The target was a DUF1652 domain-containing protein from Pseudomonas, possibly a single domain of it: MRRSFPAACVLLQEHFAPLGVDASMDSPHSMLVRILQPGTGATLLSIAGIACSTSLHRDDIARIIDEIESDMRLLQPQLLSRHC

The starting binder was a nanobody of 122 residues: QVQLAESGGGLVQAGGSLRLSCAASGRISLLDSMGWFRQAPGKERDFVAGIEIGTGSTYYADSVKGRFTITRDNYKNTLYLQMDSLKPEDTAVYYCKGARYRPGTDRVVDVWGQGTLVTVSS

In silico complex, binder last:
Amino acid sequence: MRRSFPAACVLLQEHFAPLGVDASMDSPHSMLVRILQPGTGATLLSIAGIACSTSLHRDDIARIIDEIESDMRLLQPQLLSRHC
Amino acid sequence: QVQLAESGGGLVQAGGSLRLSCAASGRISLLDSMGWFRQAPGKERDFVAGIEIGTGSTYYADSVKGRFTITRDNYKNTLYLQMDSLKPEDTAVYYCKGARYRPGTDRVVDVWGQGTLVTVSS
């Protein structure tokens, strides 16, 4: 089953809550994701050039999440855990 | 594990100077570049100055060339922005950014500080 890009963004927001997620497509084949501090909306991390399309399979959404979490783990591991 | 903390912002009269600092901590060897961006009320976040860590090459927005100088202290892991000949148009929140490039992909990961306010009065 495939999701529209806006629907996929809702899934990303739900997955990363309480962090904010602001996602947009910067080309037909890539997206920009900003991870936002709760309450203030300050950008903590942004990732450009994530491969995507306007129609995303469940496996694409899982891959996008894994890529974001990999970057978080490397650069900002506290964002993956409320206790790190 | 990279954290950035800006300081040095404040109120200054036009023609004055300020030096901003960005203390980087954690695994800063993961960063390929660092830089300064600024955001005035109601506007997008704009590039100000950047430095490539490996080469030391520096880059400036046209609007700040000749007035601003970016430098980096390797021992203190601190990025500086010396701002001279300040104008009211330079009023903004200034953000420190660290970037990691992913070779073999178009992916760029930016880590941001919380910002420091610079107000330039006439």

Residues are numbered sequentially along each chain, not by an antibody scheme. All structures and binding changes here were computational predictions, and none was confirmed by measurement.

The site on the target combined a strand, Leu44 to Ile50, with a helical face bearing the acidic Glu67 and Asp71 and the nonpolar Leu74 and Leu75. The binder's CDR3 ran along that strand, with its Val108, Asp110 and framework Trp112 making backbone hydrogen bonds to the target's Ala48, Ser46 and Leu44. Its CDR1 and N-terminus lay near the helical leucines. Each mutant was compared with the working design, meaning the best one found up to that point.

Following the swap of Leu30 to Ile in CDR1, the complex was predicted to show greatly impaired binding. The leucine had rested against the target's Leu74 and Leu75, whereas the mutant could not be placed reliably on the target. Isoleucine is just as nonpolar but branches closer to the backbone, so this spot probably depended on shape as well as greasiness.

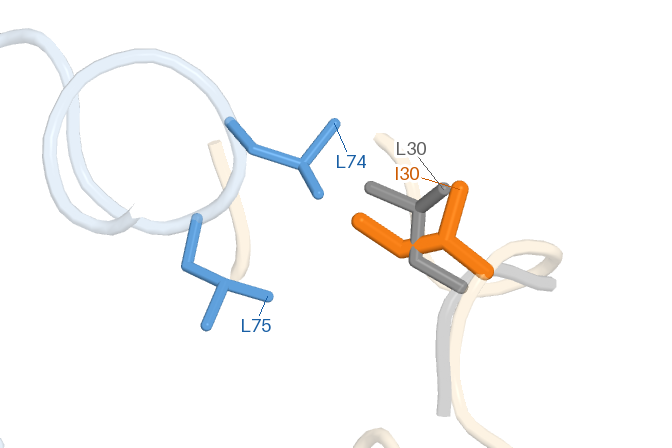
Leu30 to Ile beside the target's Leu74 and Leu75, with the old side chain in gray, the new one in orange and target residues in blue. Here and below, any dashes link polar atoms that lie close in one sampled model; the discussion ignores those that don't recur across predictions.

Taken on its own, Arg107 to Asn in CDR3 appeared to disfavor binding strongly in the model. The arginine had lain against the target's Ile47 and Glu67 and formed salt bridges with Glu67 and Asp71. With the short, neutral asparagine, no dependable binding arrangement emerged, which suggested a need for arginine's reach, its charge or both.

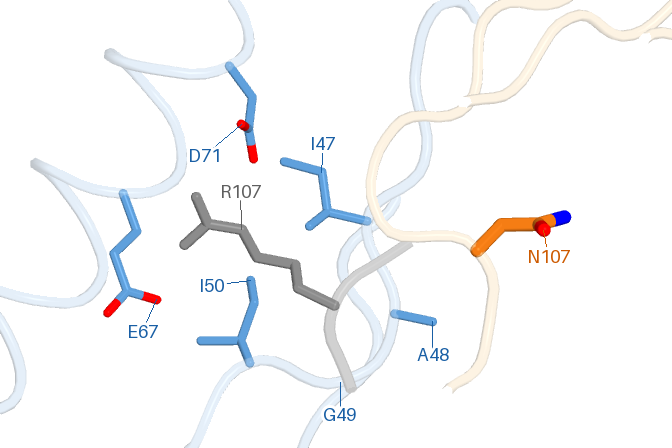
Arg107 to Asn, laid onto the earlier design's pose, with the target's Ile47 to Ile50, Glu67 and Asp71.

Consider Arg100 to Glu together with Asp106 to Asn, both in CDR3. Relative to the working design, predicted affinity was sharply lowered. Arg100 had leaned on the target's Leu74 and Leu75, while Asp106 had only grazed its Ala48 and Gly49. The mutant's position on the target was uncertain. An acid may have been unwelcome beside leucines on an already acidic helix, but the paired swaps could not be judged separately.

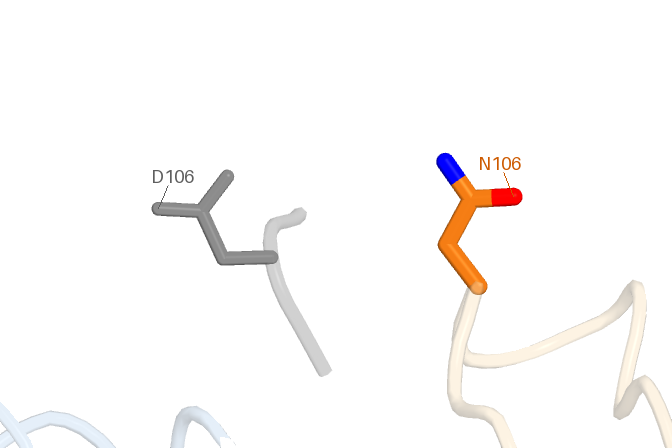
Asp106 to Asn, laid onto the earlier design's pose, with no target residue near enough to draw.

The modelled grip of the Asp106 to Glu mutant neither tightened nor loosened. Like aspartate, the longer glutamate merely brushed the target's Ala48 and Gly49. Keeping the charge while adding a carbon seemed to matter little at the margin of the interface.

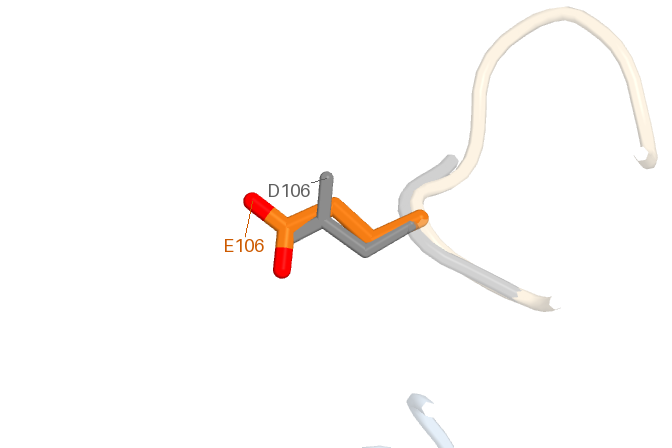
Asp106 to Glu, with no target residue close enough to be shown.

As for Arg107 to Leu, the binder was predicted to end up binding far worse, and it found no convincing placement. Leucine could in principle have replaced some nonpolar contact with the target's Ile47, but it could not form salt bridges with Glu67 and Asp71. Since a polar and a nonpolar replacement had fared alike, the long, positive side chain looked like the important feature.

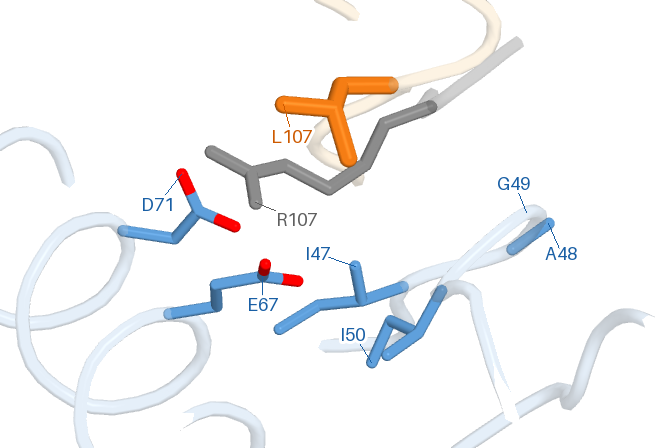
Arg107 to Leu, overlaid on the earlier design's pose, with the target's Ile47 to Ile50, Glu67 and Asp71.

Introducing Arg100 to Asp and Asp106 to Thr into the binder greatly decreased its computed affinity. The contact of Arg100 with the target's Leu74 and Leu75 gave way to a complex too uncertain to interpret. This mutant shared an acid at position 100 with the earlier pair, making that the likelier culprit, although neither acid was tested alone.

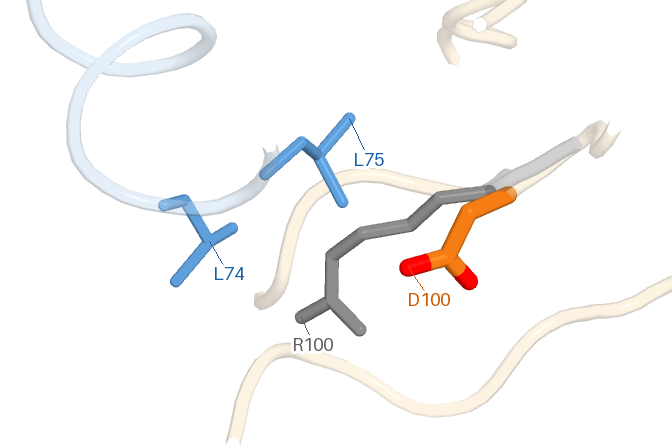
Arg100 to Asp beside the target's Leu74 and Leu75.

After the swap of Arg27 to Lys in CDR1, the complex showed essentially unchanged binding in the prediction. The arginine had made only glancing contact with the target's Leu74, and the lysine made no lasting contact. Evidently that touch had contributed little.

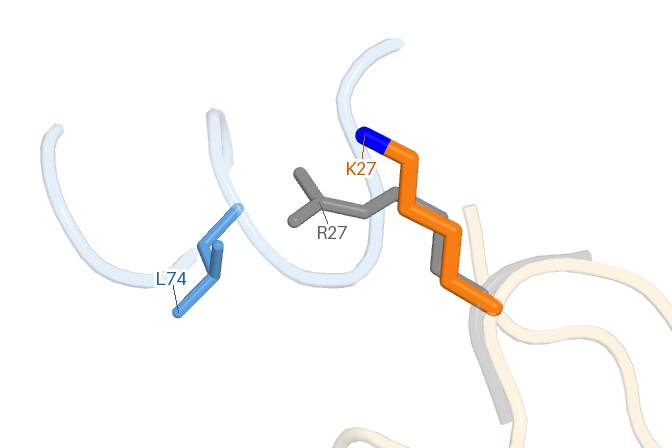
Arg27 to Lys near the target's Leu74.

By itself, Ile28 to Thr in CDR1 appeared neutral for predicted binding. Neither residue held a steady contact with the target, so a smaller, more polar side chain had little to disturb. Elsewhere, the backbone hydrogen bond between the binder's Gln1 and the target's Leu75 disappeared at no apparent cost.

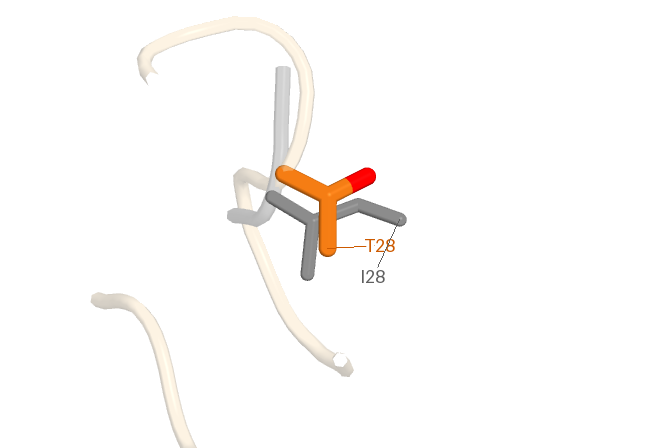
Ile28 to Thr, with no target residue within drawing distance.

Now take Val109 to Ile in CDR3. Predicted affinity was raised above that of the working design. The valine had nestled among the target's Leu45, Ile47, Asp71 and Leu75, where strand met helix, and the isoleucine kept the same neighbors. Its extra carbon probably filled this largely nonpolar space better while preserving the branching that suits a strand. The bond from the binder's Gln1 to the target's Leu75 was again lost. Ile109 was carried into the working design.

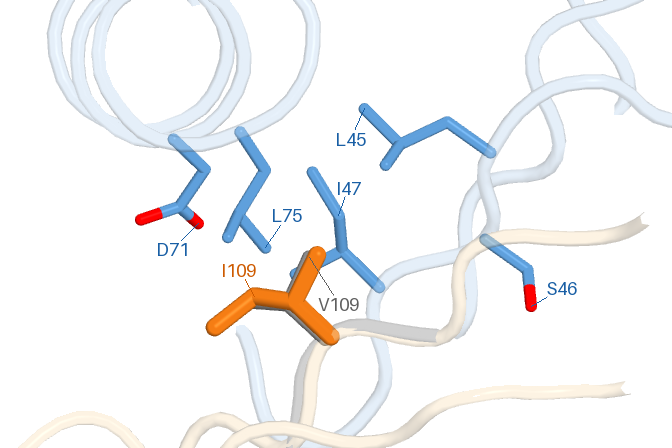
Val109 to Ile among the target's Leu45, Ser46, Ile47, Asp71 and Leu75.

The grip of the Val108 to Gln mutant, altered in CDR3, was predicted to loosen. Both residues made the same backbone hydrogen bond with the target's Ala48, so the contacts did not explain the decline. A flexible, polar side chain may have supported this stretch of the binder less well than a nonpolar one.

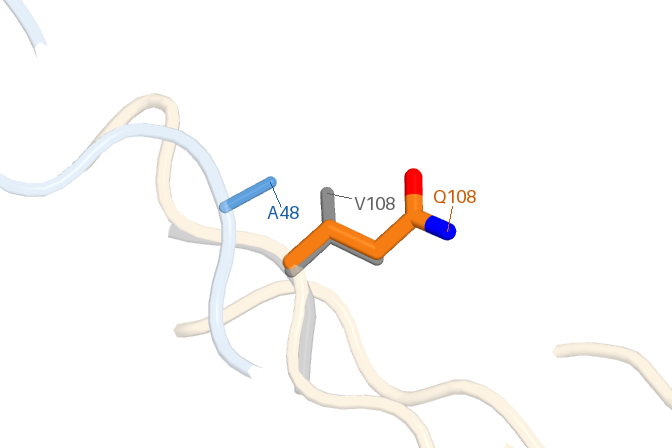
Val108 to Gln next to the target's Ala48.

With Val111 to Leu in CDR3, the binder ended up binding much worse in the model. The valine had sat against the target's Leu75 and Gln76. The leucine kept Gln76 but traded Leu75 for Leu45, and the binder's Arg100 lost its hold on Leu75 too. The larger, differently branched side chain apparently upset the packing around that target leucine.

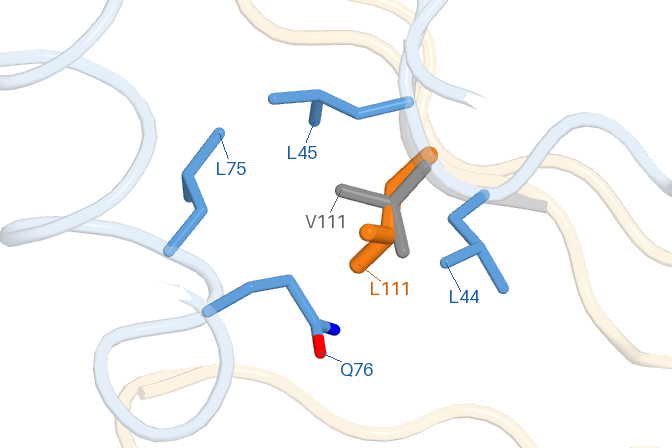
Val111 to Leu with the target's Leu44, Leu45, Leu75 and Gln76.

Introducing Val108 to Ile increased the binder's predicted affinity for the target. The backbone hydrogen bond to the target's Ala48 remained and no new contact appeared, leaving the cause open. Set beside the glutamine result, this suggested a preference for a fairly large nonpolar residue. Ile108 joined Ile109 in the working design.

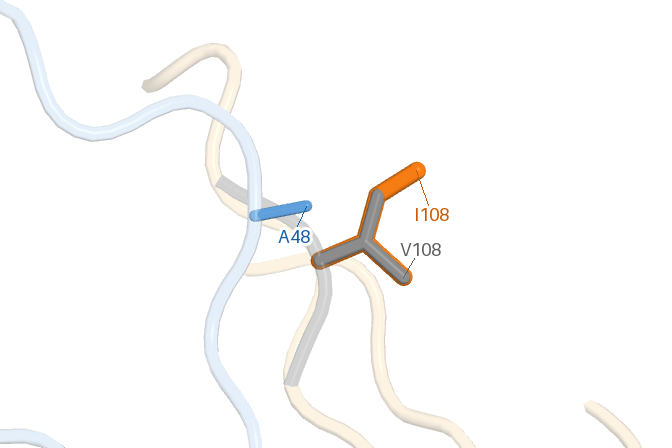
Val108 to Ile next to the target's Ala48.

Following the paired swaps of Arg100 to His and Asp106 to Asn, the complex was predicted to show improved binding. Histidine lay against the target's Leu74 and Leu75 as arginine had, and asparagine still only skimmed Ala48 and Gly49. A mostly neutral ring may have suited the leucines, or removing an acid may have helped near an acidic site, but neither swap could claim the credit alone. Because Asn106 was tolerated here, Glu100 became the stronger suspect in their earlier pairing. Both swaps were carried forward.

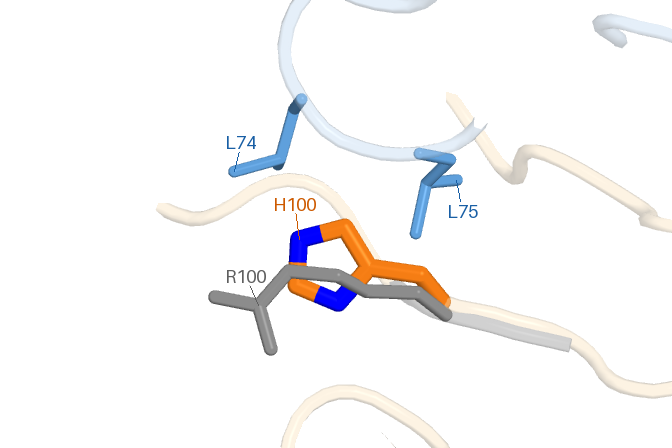
Arg100 to His beside the target's Leu74 and Leu75.

Taken together, Arg27 to Tyr in CDR1 and Asp110 to Pro in CDR3 appeared to disfavor binding heavily in the model, and no trustworthy complex formed. Arg27 had scarcely reached the target's Leu74, whereas Asp110 had been bonded backbone to backbone with its Ser46. Proline lacks an amide hydrogen and fits poorly within paired strands, so it was the more plausible cause, though a role for the bulky tyrosine was not excluded.

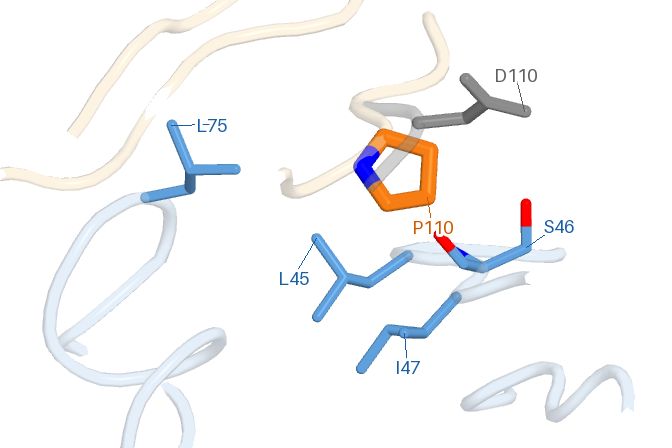
Asp110 to Pro, laid onto the earlier design's pose, with the target's Leu45, Ser46, Ile47 and Leu75.

Consider Ile108 to Leu. Compared with the working design, expected affinity was neither raised nor lowered, and the backbone hydrogen bond to the target's Ala48 persisted. Nonpolar bulk thus seemed to count for more here than the branching point. The working design kept isoleucine.

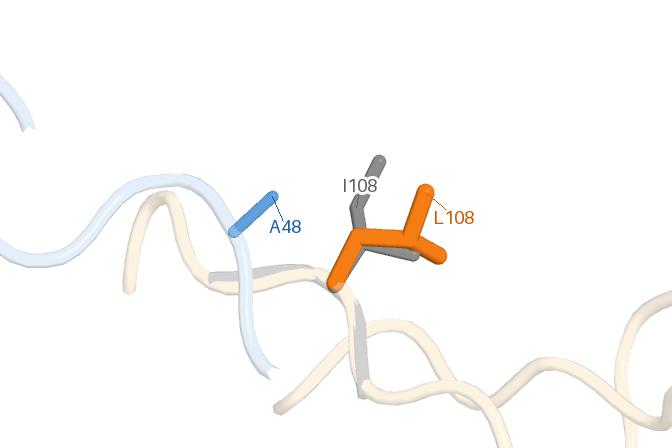
Ile108 to Leu next to the target's Ala48.

The computed grip of the mutant combining Arg107 to Gln with Asp110 to Gly loosened greatly, and the binder settled in a different pose. Arg107 had by then lain against the target's Ile47, Ile50 and Glu67, with salt bridges to Glu67 and Asp71. The glutamine only grazed the target's Leu32, Ser46 and Ala48, and Gly110 had no steady contact in place of the bond to Ser46. Lost charge and a floppier backbone could each have contributed.

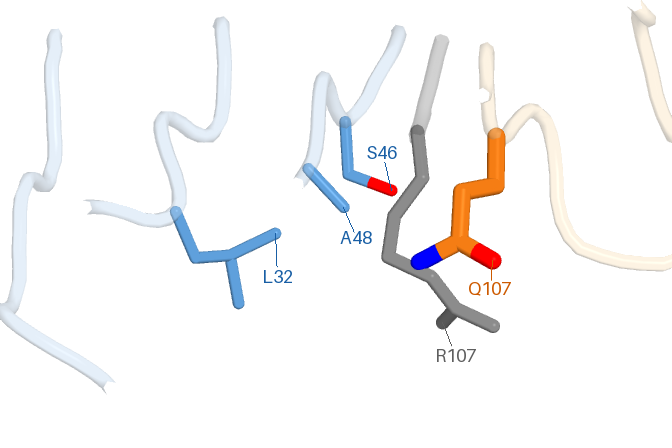
Arg107 to Gln, with the old binder laid onto the new pose and the target's Leu32, Ser46 and Ala48 drawn.

The best design overall carried Arg100 to His, Asp106 to Asn, Val108 to Ile and Val109 to Ile. It was predicted to bind far better than the starting nanobody, and its interface was modelled with confidence.

Its sequence was: QVQLAESGGGLVQAGGSLRLSCAASGRISLLDSMGWFRQAPGKERDFVAGIEIGTGSTYYADSVKGRFTITRDNYKNTLYLQMDSLKPEDTAVYYCKGAHYRPGTNRIIDVWGQGTLVTVSS

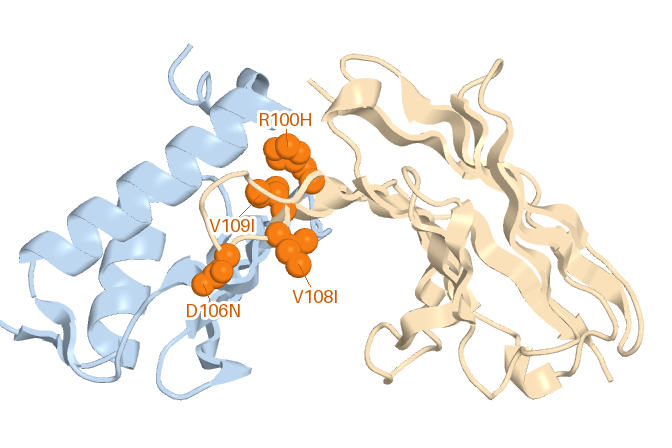
The whole final complex, with the target in pale blue, the binder in pale orange and side chains that differ from the start as orange spheres.

For this target, the predictions favored a CDR3 paired with the target's strand through the backbone at binder positions 108 and 110, with Trp112 resting on the target's Thr43 and Leu45. They favored arginine at 107 to meet the target's Glu67 and Asp71; the binder's Arg102, never varied, also formed a salt bridge with Asp71. Isoleucine was preferred to valine at 109, between the target's strand and helix, and isoleucine or leucine served at 108. Around the target's Leu74 and Leu75, the favored binder residues were Leu30, Val111 and His100, the last tested only alongside Asn106. Binder positions 27, 28 and 106 tolerated the modest single swaps tried.

The predictions argued against replacing the binder's Arg107 with a neutral residue, putting glutamine at 108, or assuming that similar nonpolar residues were interchangeable at 30 and 111. Acids at 100 and proline or glycine at 110 also looked best avoided, though that evidence came only from paired swaps.